Mutating a nanobody against TusB

The starting design was a 122-residue nanobody modelled against the sulfurtransferase complex subunit TusB from Sessilibacter corallicola.

Target sequence: MILHIVSTSPFNSSHLVDCLNVITESDALLLIGDGVYGLTNAHLANIEDKSIKEVFAIKDDCLARALDTTPTPRVLSIDFHQMVEIVERYPLCQSWF

Starting nanobody: QVQLQESGGGLVQAGGSLRLSCAKSGRTYSVYSMGWFRQAPGKEREFVAAINQITGATNYADSVKGRFTILRDKGMNTAYLQMNSLEPEDTAVYYCAAFLRNDDTRGFEIFWGQGTQVTVSS

Computed backbone of the complex, before any changes:
């Protein structure tokens, strides 16, 4: 069980695509910073096409970029408290940037 | 090496105030967000407050809203928790947590402080 953290825009990098190529159904995805642009229509389908245990996005980062915090029921937007609990649930963490 | 150092705890009478600080030291990491948790003996750890060091957005537990204020320093390495109108139920060890980005690898990690005791006497 790995928590994958993507912090770069899919418009400017391949990091989300690279992450999705190795992510498994027992893993989670956390979008932070510019990584929340993965929730835009052009990129959200790539996330929805994968069997991912949980998908998270940092609420403050979405709001700062005028993005929908709940573009699909599959994505949970989270605050700092929730983020700490999530990081503690996953024994391994992989950052993509 | 990264360390989070809490300070400002102590003994205070009910109705009093304390100000906690959490300072990140070390050069390799940048602060993304900082927050406070607390744990009383025999109880589960409880979220208190957090601040995004980049945006300044704040978040509070319902039990402390209106009494506690979280603030950040200009240097972005320090957060403060101003605790007013303290009650005996606020007695706990207060832990700082920080979500840090490694400046070299750009990866994110959570770091915890050692904790500082706050005791509110009736």
């Amino acid at each position: 069980m790995i928590l994958h953290i993507v912090s770069t825009s899919p418009f400017n990098s391949s990091h989300l695509v690279d992450c999705l190529n190795v992510i498994t159904e027992s893993d989670a995805l956390l979008l932070i910073g510019d990584g929340v642009y993965g929730l835009t229509n052009a990129h959200l389908a790539n996330i929805e096409d994968k069997s991912i245990k949980e998908v998270f996005a940092i609420k403050d980062d979405c709001l700062a970029r005028a993005l929908d915090t709940t573009p699909t029921p599959r994505v949970l937007s989270i605050d700092f408290h929730q983020m700490v609990e999530i990081v503690e649930r996953y024994p391994l963490c992989q950052s993509w940037f | 090496q990264v360390q989070l150092q809490e300070s400002g705890g102590g003994l205070v009478q009910a109705g009093g105030s304390l100000r906690l600080s959490c300072a990140k030291s070390g050069r390799t990491y940048s602060v993304y967000s900082m927050g406070w948790f607390r744990q009383a003996p025999g109880k589960e750890r409880e979220f208190v407050a957090a601040i995004n060091q980049i945006t300044g957005a704040t978040n509070y537990a319902d039990s402390v809203k209106g009494r506690f204020t979280i603030l950040r320093d200009k240097g972005m390495n320090t957060a403060y928790l101003q605790m007013n109108s303290l009650e005996p139920e606020d007695t706990a060890v207060y832990y700082c947590a920080a979500f840090l980005r490694n400046d070299d690898t750009r990866g994110f990690e959570i770091f915890w402080g050692q904790g500082t005791q706050v005791t509110v006497s009736s």

All structures and binding effects were computed, and none was measured. Numbering runs sequentially along each chain and follows no antibody scheme.

Binder S33, F37, A50 and A97 gathered around target F80, on a helix where binder F47 met target H81, W112 met target V84 and R45 formed a salt bridge with target E88. CDR3 lay against this helix too, and reached the target's strand residues I5, I32 and S95 and loop residue F97. This design was the first template, the best so far on which each candidate was built.

Candidate 1 carried V31T, M34W, N52S and L100A. M34 had grazed target F80 and N52 target D60, while V31 and L100 had no consistent partner. The set was expected to weaken binding greatly. No reliable placement emerged, leaving the cause unresolved.

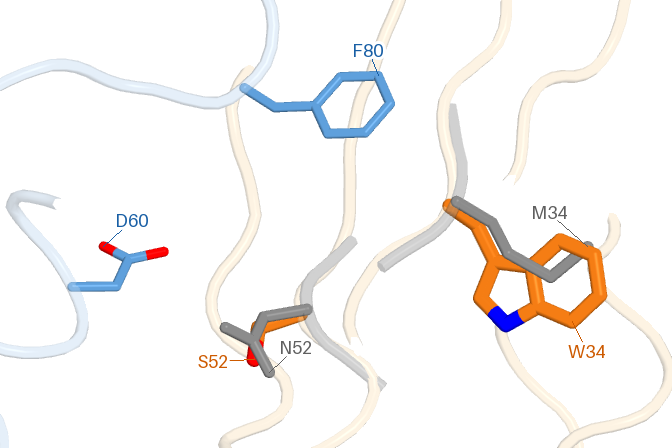
N52S and M34W laid onto the template's pose near target D60 and F80, with old side chains gray, new ones orange and target residues blue. Only one of the repeated predictions is pictured each time, with dashes for its possible hydrogen bonds; the description keeps to bonds found in a majority of the models.

Candidate 2 combined Y32W, F99Y, R101H and F108Y. Y32, F99 and F108 had all rested on target I32, with Y32 also hydrogen bonding to target D61, and R101 had skimmed target F97. By the model's account, binding likely fell sharply. The pose was uncertain; enlarging three rings around one isoleucine may have crowded it.

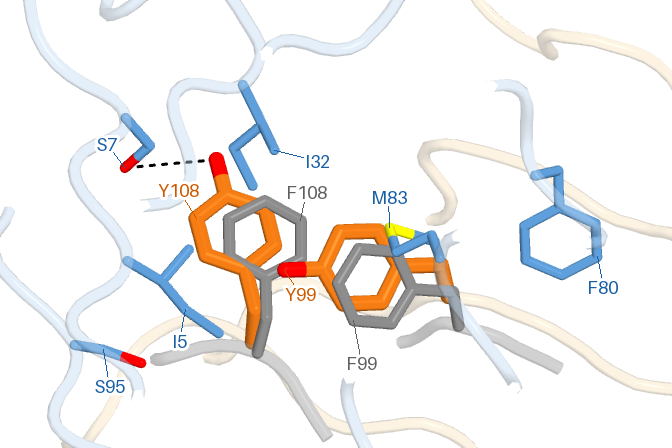
F108Y and F99Y with target I5, I32, F80 and M83.

Candidate 3 was T105S, at a CDR3 residue that only brushed target F97. It was predicted to bind about as tightly as the template. Serine kept that faint contact, suggesting the threonine methyl contributed little.

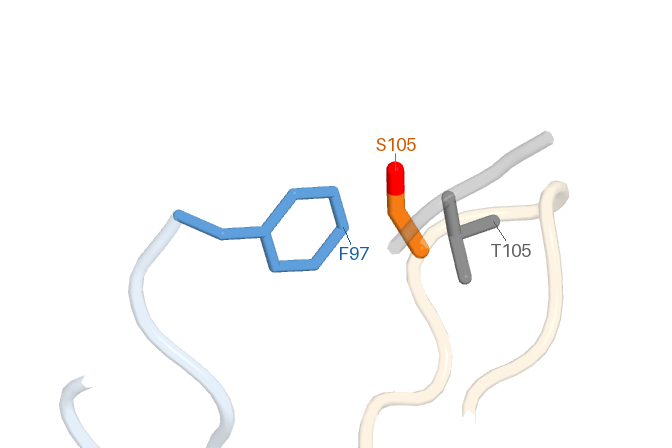
T105S beside target F97.

Candidate 4 carried Y32P, A57S, T105K and R106K. Y32 had engaged target I32 and D61, A57 had grazed target D60, and R106 had leaned on target F97, with T105 nearby. The modelled interface was plausibly far less stable. No dependable pose remained. Proline cannot supply tyrosine's hydrogen bond, though its effect was not isolated.

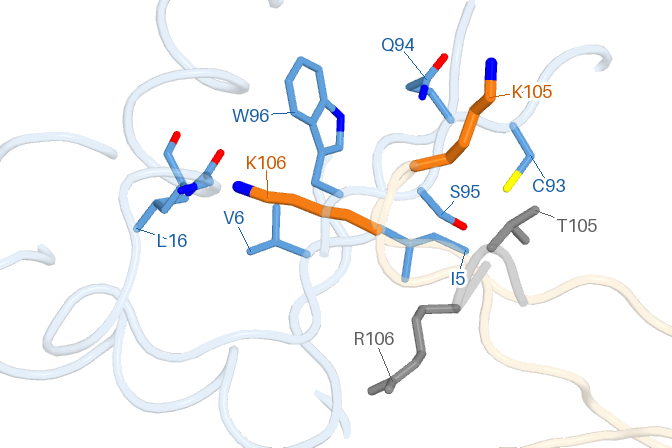
R106K and T105K laid onto the template's pose near target C93, Q94, S95 and W96.

Candidate 5 was R101F, where the CDR3 arginine had scarcely reached target F97. It was expected to improve binding greatly and became the template. F101 packed against target I32 and F97, while I110 left target M83. An uncharged ring probably suited this greasy patch better than arginine, whose charge is costly to bury.

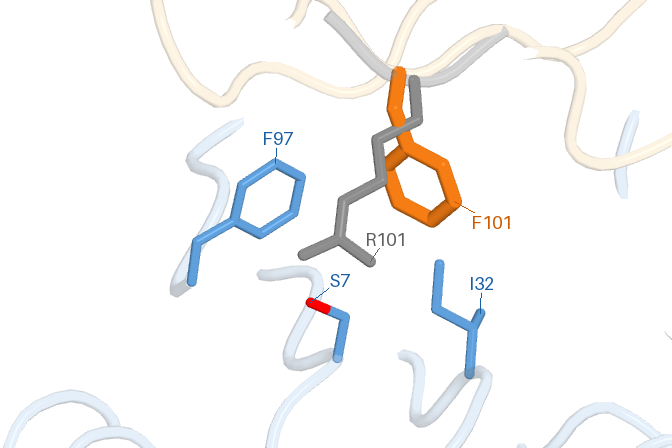
R101F with target S7, I32 and F97.

Candidate 6 combined S33A, G107Q and I110L. S33 had touched target F80, I110 had touched target V84, and G107 had skirted target S95 and F97. The model indicated that binding was likely enhanced, and all three were carried forward. A33 stayed on target F80, L110 covered target V84 and V87, and Q107 remained peripheral. Binder A97 regained target F80, and R106 hydrogen bonded to the backbone of target F97. A better nonpolar fit along the helix was plausible, but no single mutation could be credited.

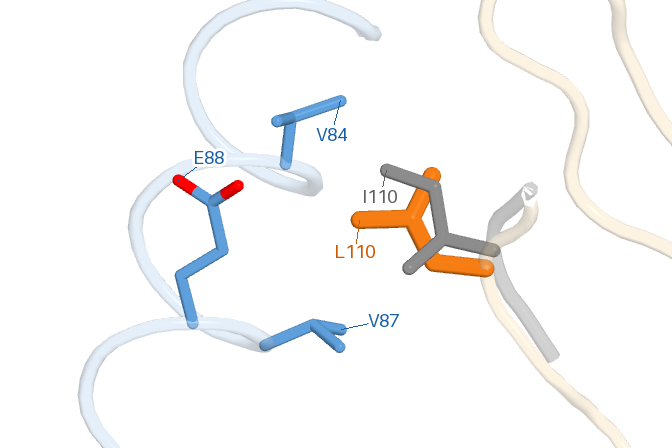
I110L with target V84, V87 and E88.

Candidate 7 carried T55M, A97S, F101Y and Q107A. In the template, T55 met target A64, A97 met target F80, F101 met target S7, I32 and F97, and Q107 brushed target S95 and F97. This sequence was predicted to bind far more loosely. M55, S97 and A107 kept those contacts, but Y101 had no lasting partner. Its hydroxyl may have been poorly accommodated on the nonpolar patch.

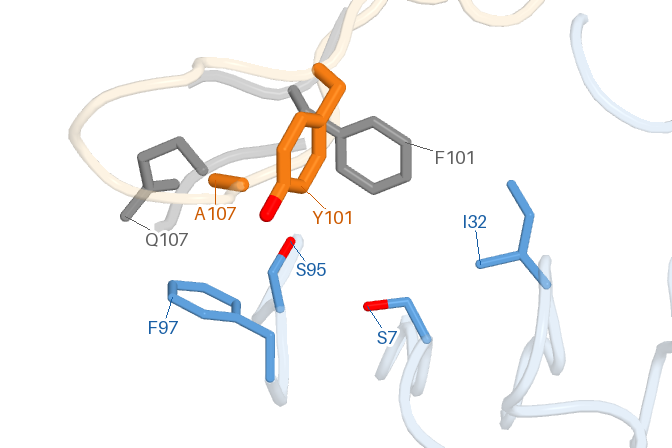
F101Y and Q107A with target S7, I32, S95 and F97.

Candidate 8 combined N52M, Q107E and F108Y. N52 had hydrogen bonded to target D61, Q107 had been peripheral, and F108 had covered target I5 and I32. The computed interface was plausibly as stable as before, and the template stood. M52 lay on target D60, E107 hydrogen bonded to target S95, and Y108 to target S7. Packing lost elsewhere, including F99 on target F80, may have offset these bonds.

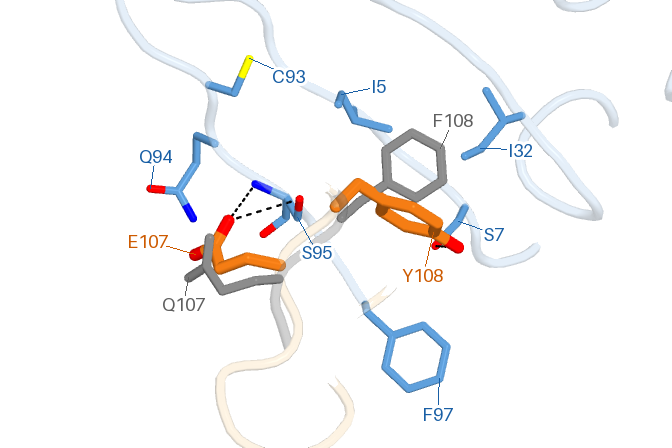
F108Y and Q107E with target I5, S7, I32 and S95.

Candidate 9 carried T55N, F99Y and L110F. T55 had met target A64, while F99 had spanned target F80, M83, V84 and V87, sharing both valines with L110. Much weaker binding was expected. The nanobody could not be placed reliably, perhaps because two larger side chains competed for one stretch of helix.

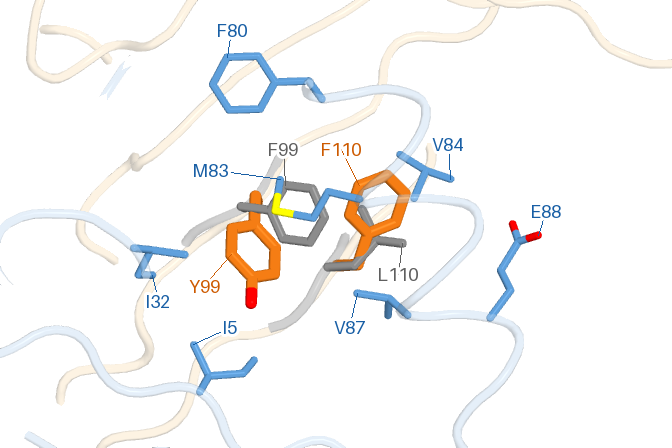
F99Y and L110F with target F80, M83, V84 and V87.

Candidate 10 was N52M alone, replacing the CDR2 residue that hydrogen bonded to target D61. According to the model, it likely had no effect on binding, and it was not kept. M52 packed on target D60 instead and Q107 engaged target S95, apparently balancing the lost bond and some lost packing.

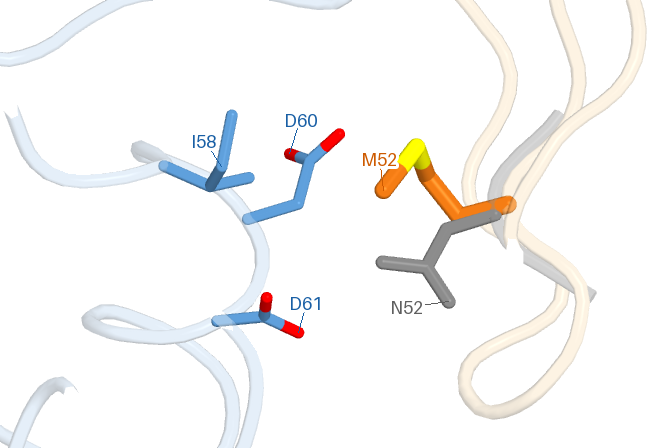
N52M with target I58, D60 and D61.

Candidate 11 was F99E, at the ring covering target F80, M83, V84 and V87. The sequence bound far more loosely in the prediction. E99 retained target F80 and M83 but lost the valines, and F101 slipped off target S7 and I32. Placing a charge against this hydrophobic face was the probable cost.

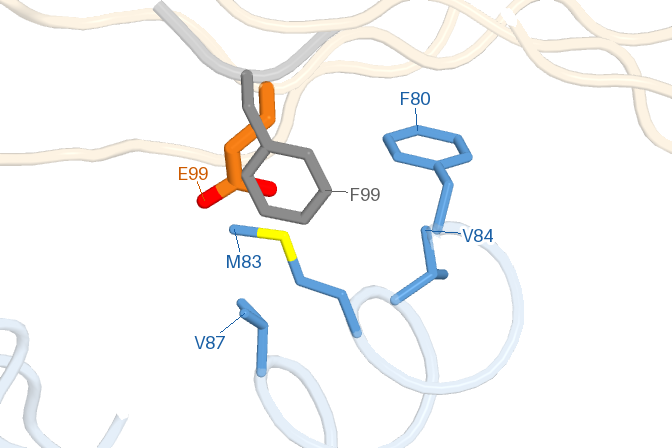
F99E with target F80, M83, V84 and V87.

Candidate 12 combined A50F, N52H, A57R and R106L. A50 had touched target F80 and A57 target D60, while N52 had hydrogen bonded to target D61 and R106 to the backbone of target F97. The predicted interface was plausibly less stable. F50 added target H81 and V84, H52 added target F80, and R57 added target L63. However, L106 lost the backbone bond, and binder F37 and A97 came off target F80. The added bulk may have displaced better packing.

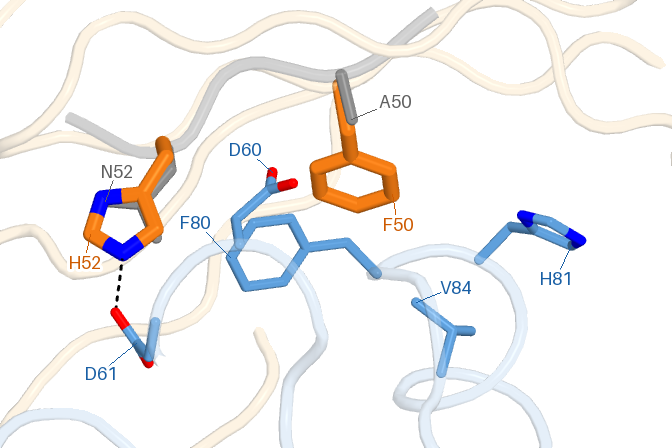
N52H and A50F with target D60, D61, F80, H81 and V84.

Candidate 13 was G35R, at a CDR1 glycine just within reach of target F80. It was expected to weaken binding severely. No trustworthy pose was found, probably because the enclosure around target F80 had no room for a long, charged side chain.

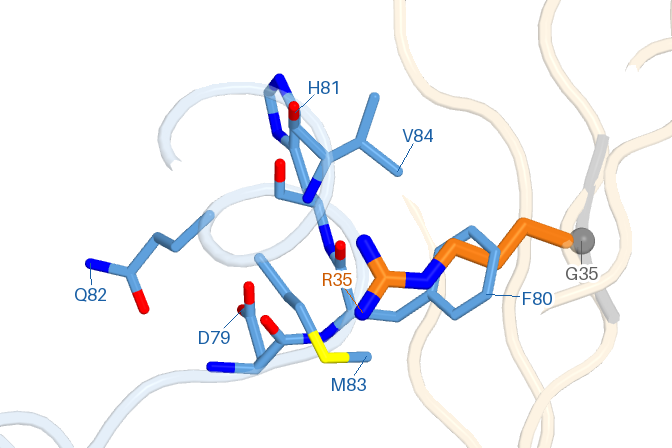
G35R laid onto the template's pose near target D79, F80, H81 and M83.

Candidate 14 carried N52S, A57P, F101Y and L110V. N52 and A57 had met target D61 and D60 respectively, F101 target S7, I32 and F97, and L110 target V84 and V87. The model suggested greatly diminished binding. P57 and V110 kept their partners, S52 lost its bond, and Y101 held only target F97. As in candidate 7, tyrosine seemed to fit poorly, though it was never tried alone.

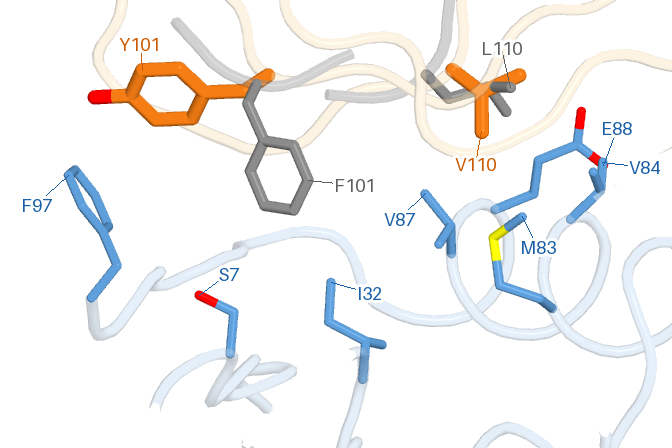
L110V and F101Y with target I32, V84, V87 and F97.

Candidate 15 combined A33S, N52M, Q107P and F108Y. A33 had met target F80 and N52 target D61. Beside the peripheral Q107, F108 had covered target I5 and I32 and bonded through its backbone to target S95. Looser binding was predicted. Y108 lost target I5 and the backbone bond. It had kept both in candidate 8, so the neighbouring proline may have distorted the loop.

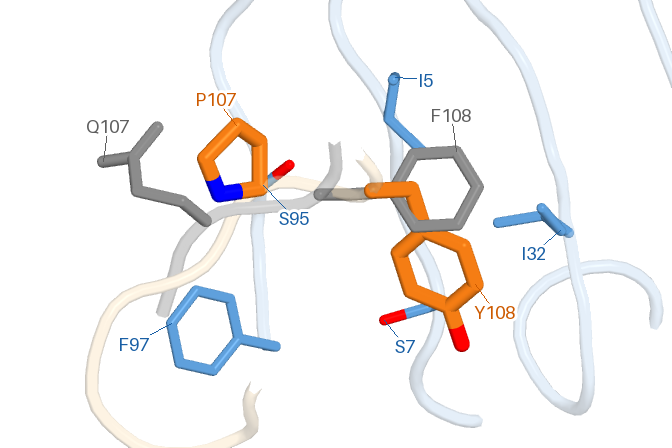
F108Y and Q107P with target I5, S7, I32 and S95.

Candidate 16 carried A33H, F99K and L110Q, at residues that together had covered target F80, M83, V84 and V87. The modelled interface was plausibly much less stable. No credible pose resulted, consistent with polar side chains being ill suited to this nonpolar face.

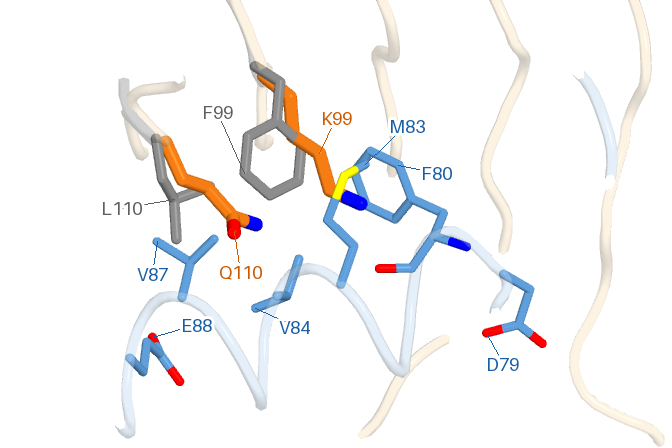
F99K and L110Q laid onto the template's pose near target F80, M83, V84 and V87.

Candidate 17 combined Y32R, G35N, N52L and L110N. Y32 and N52 had hydrogen bonded to target D61, G35 had bordered target F80, and L110 had covered target V84 and V87. Binding was expected to weaken greatly. The placement was uncertain, so disrupted hydrogen bonds and lost nonpolar packing remained only possible causes.

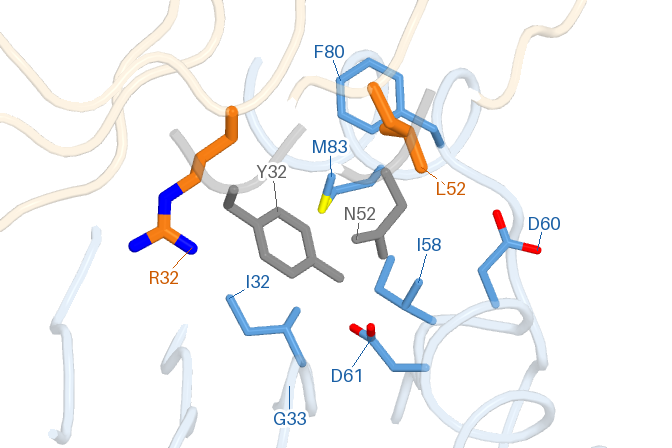
Y32R and N52L with target I32, D60, D61 and M83.

Candidate 18 carried N52M, F99M, R106K and F108Y. N52 had bonded to target D61 and R106 to the backbone of target F97, while F99 had spanned the helix and F108 target I5 and I32. From the model's results, the set likely enhanced binding, and it became the template. M52 packed on target D60, M99 on target M83, K106 on target F97, and Y108 on target I5, S7 and I32. Q107 gained a hydrogen bond to the backbone of target S95 and W112 one to target E88, though F101 left target S7 and I32. Flexible, nonpolar M99 may have let CDR3 settle, but only N52M had been tried alone, and the contacts did not clearly explain the gain.

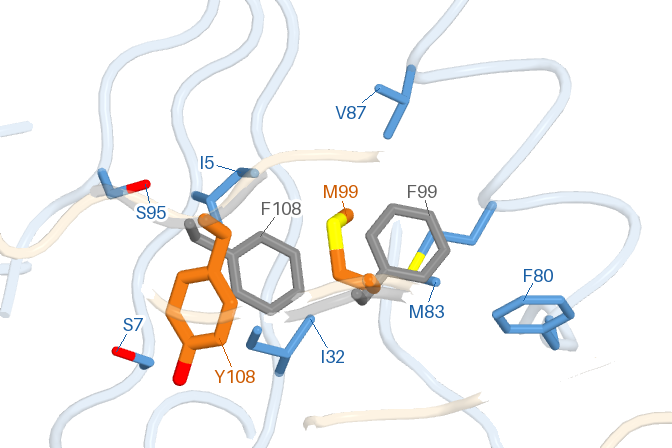
F108Y and F99M with target I5, S7, I32, M83 and S95.

Candidate 19 combined Y32R, N59G and Y108T. Y32 had engaged target I32, D61 and M83, N59 had grazed target D79, and Y108 had covered target I5, S7 and I32. This sequence was predicted to bind far more loosely. The nanobody shifted, taking R32 to target S95 and F97, while T108 hydrogen bonded to target C93 and S95. Removing both rings from target I32 probably released an anchor.

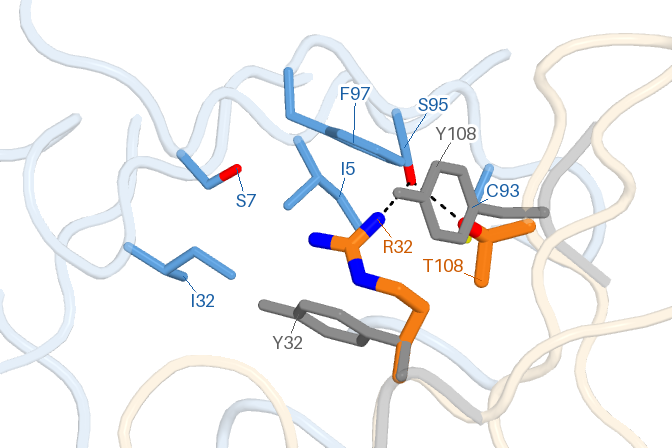
Y32R and Y108T, with the old binder laid onto the new pose, near target I32, C93, S95 and F97.

Candidate 18 was the best overall, with a confidently modelled interface and far better predicted binding than the start. It carried S33A, N52M, F99M, R101F, R106K, G107Q, F108Y and I110L.

Final nanobody: QVQLQESGGGLVQAGGSLRLSCAKSGRTYSVYAMGWFRQAPGKEREFVAAIMQITGATNYADSVKGRFTILRDKGMNTAYLQMNSLEPEDTAVYYCAAMLFNDDTKQYELFWGQGTQVTVSS

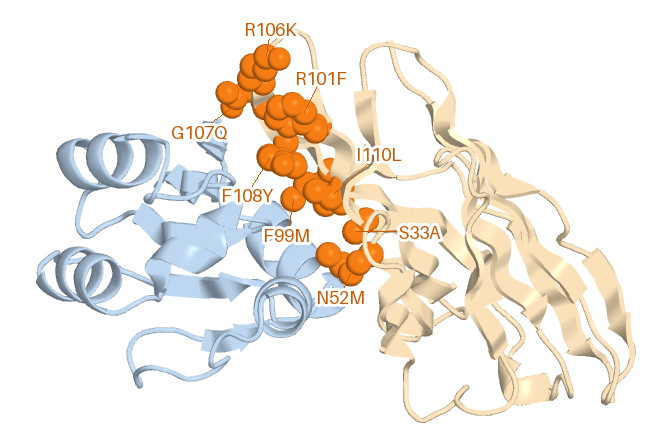
The final complex, with the target pale blue, the binder pale orange and side chains that differ from the start as orange spheres.

The predictions favored a largely hydrophobic interface with polar contacts at its edges. On the target's helix, that meant small binder residues at 33, 35 and 50 around target F80, nonpolar ones at 99 and 110, and the unchanged framework rings F37, F47 and W112. Over target I5, I32 and F97, it meant aromatic residues at binder 32 and 108 and phenylalanine at 101, the only gain traced to a single mutation. Binder Y32, R45 and the CDR3 backbone made polar links to target D61, E88 and S95 respectively, while binder 52 tolerated methionine and 105 serine. The predictions disfavored charge at binder 99 and arginine at 35. Less certainly, since these came in combinations, they also disfavored tyrosine at 99 or 101, polar residues at 110, proline at 107, and removing the rings at 32 and 108.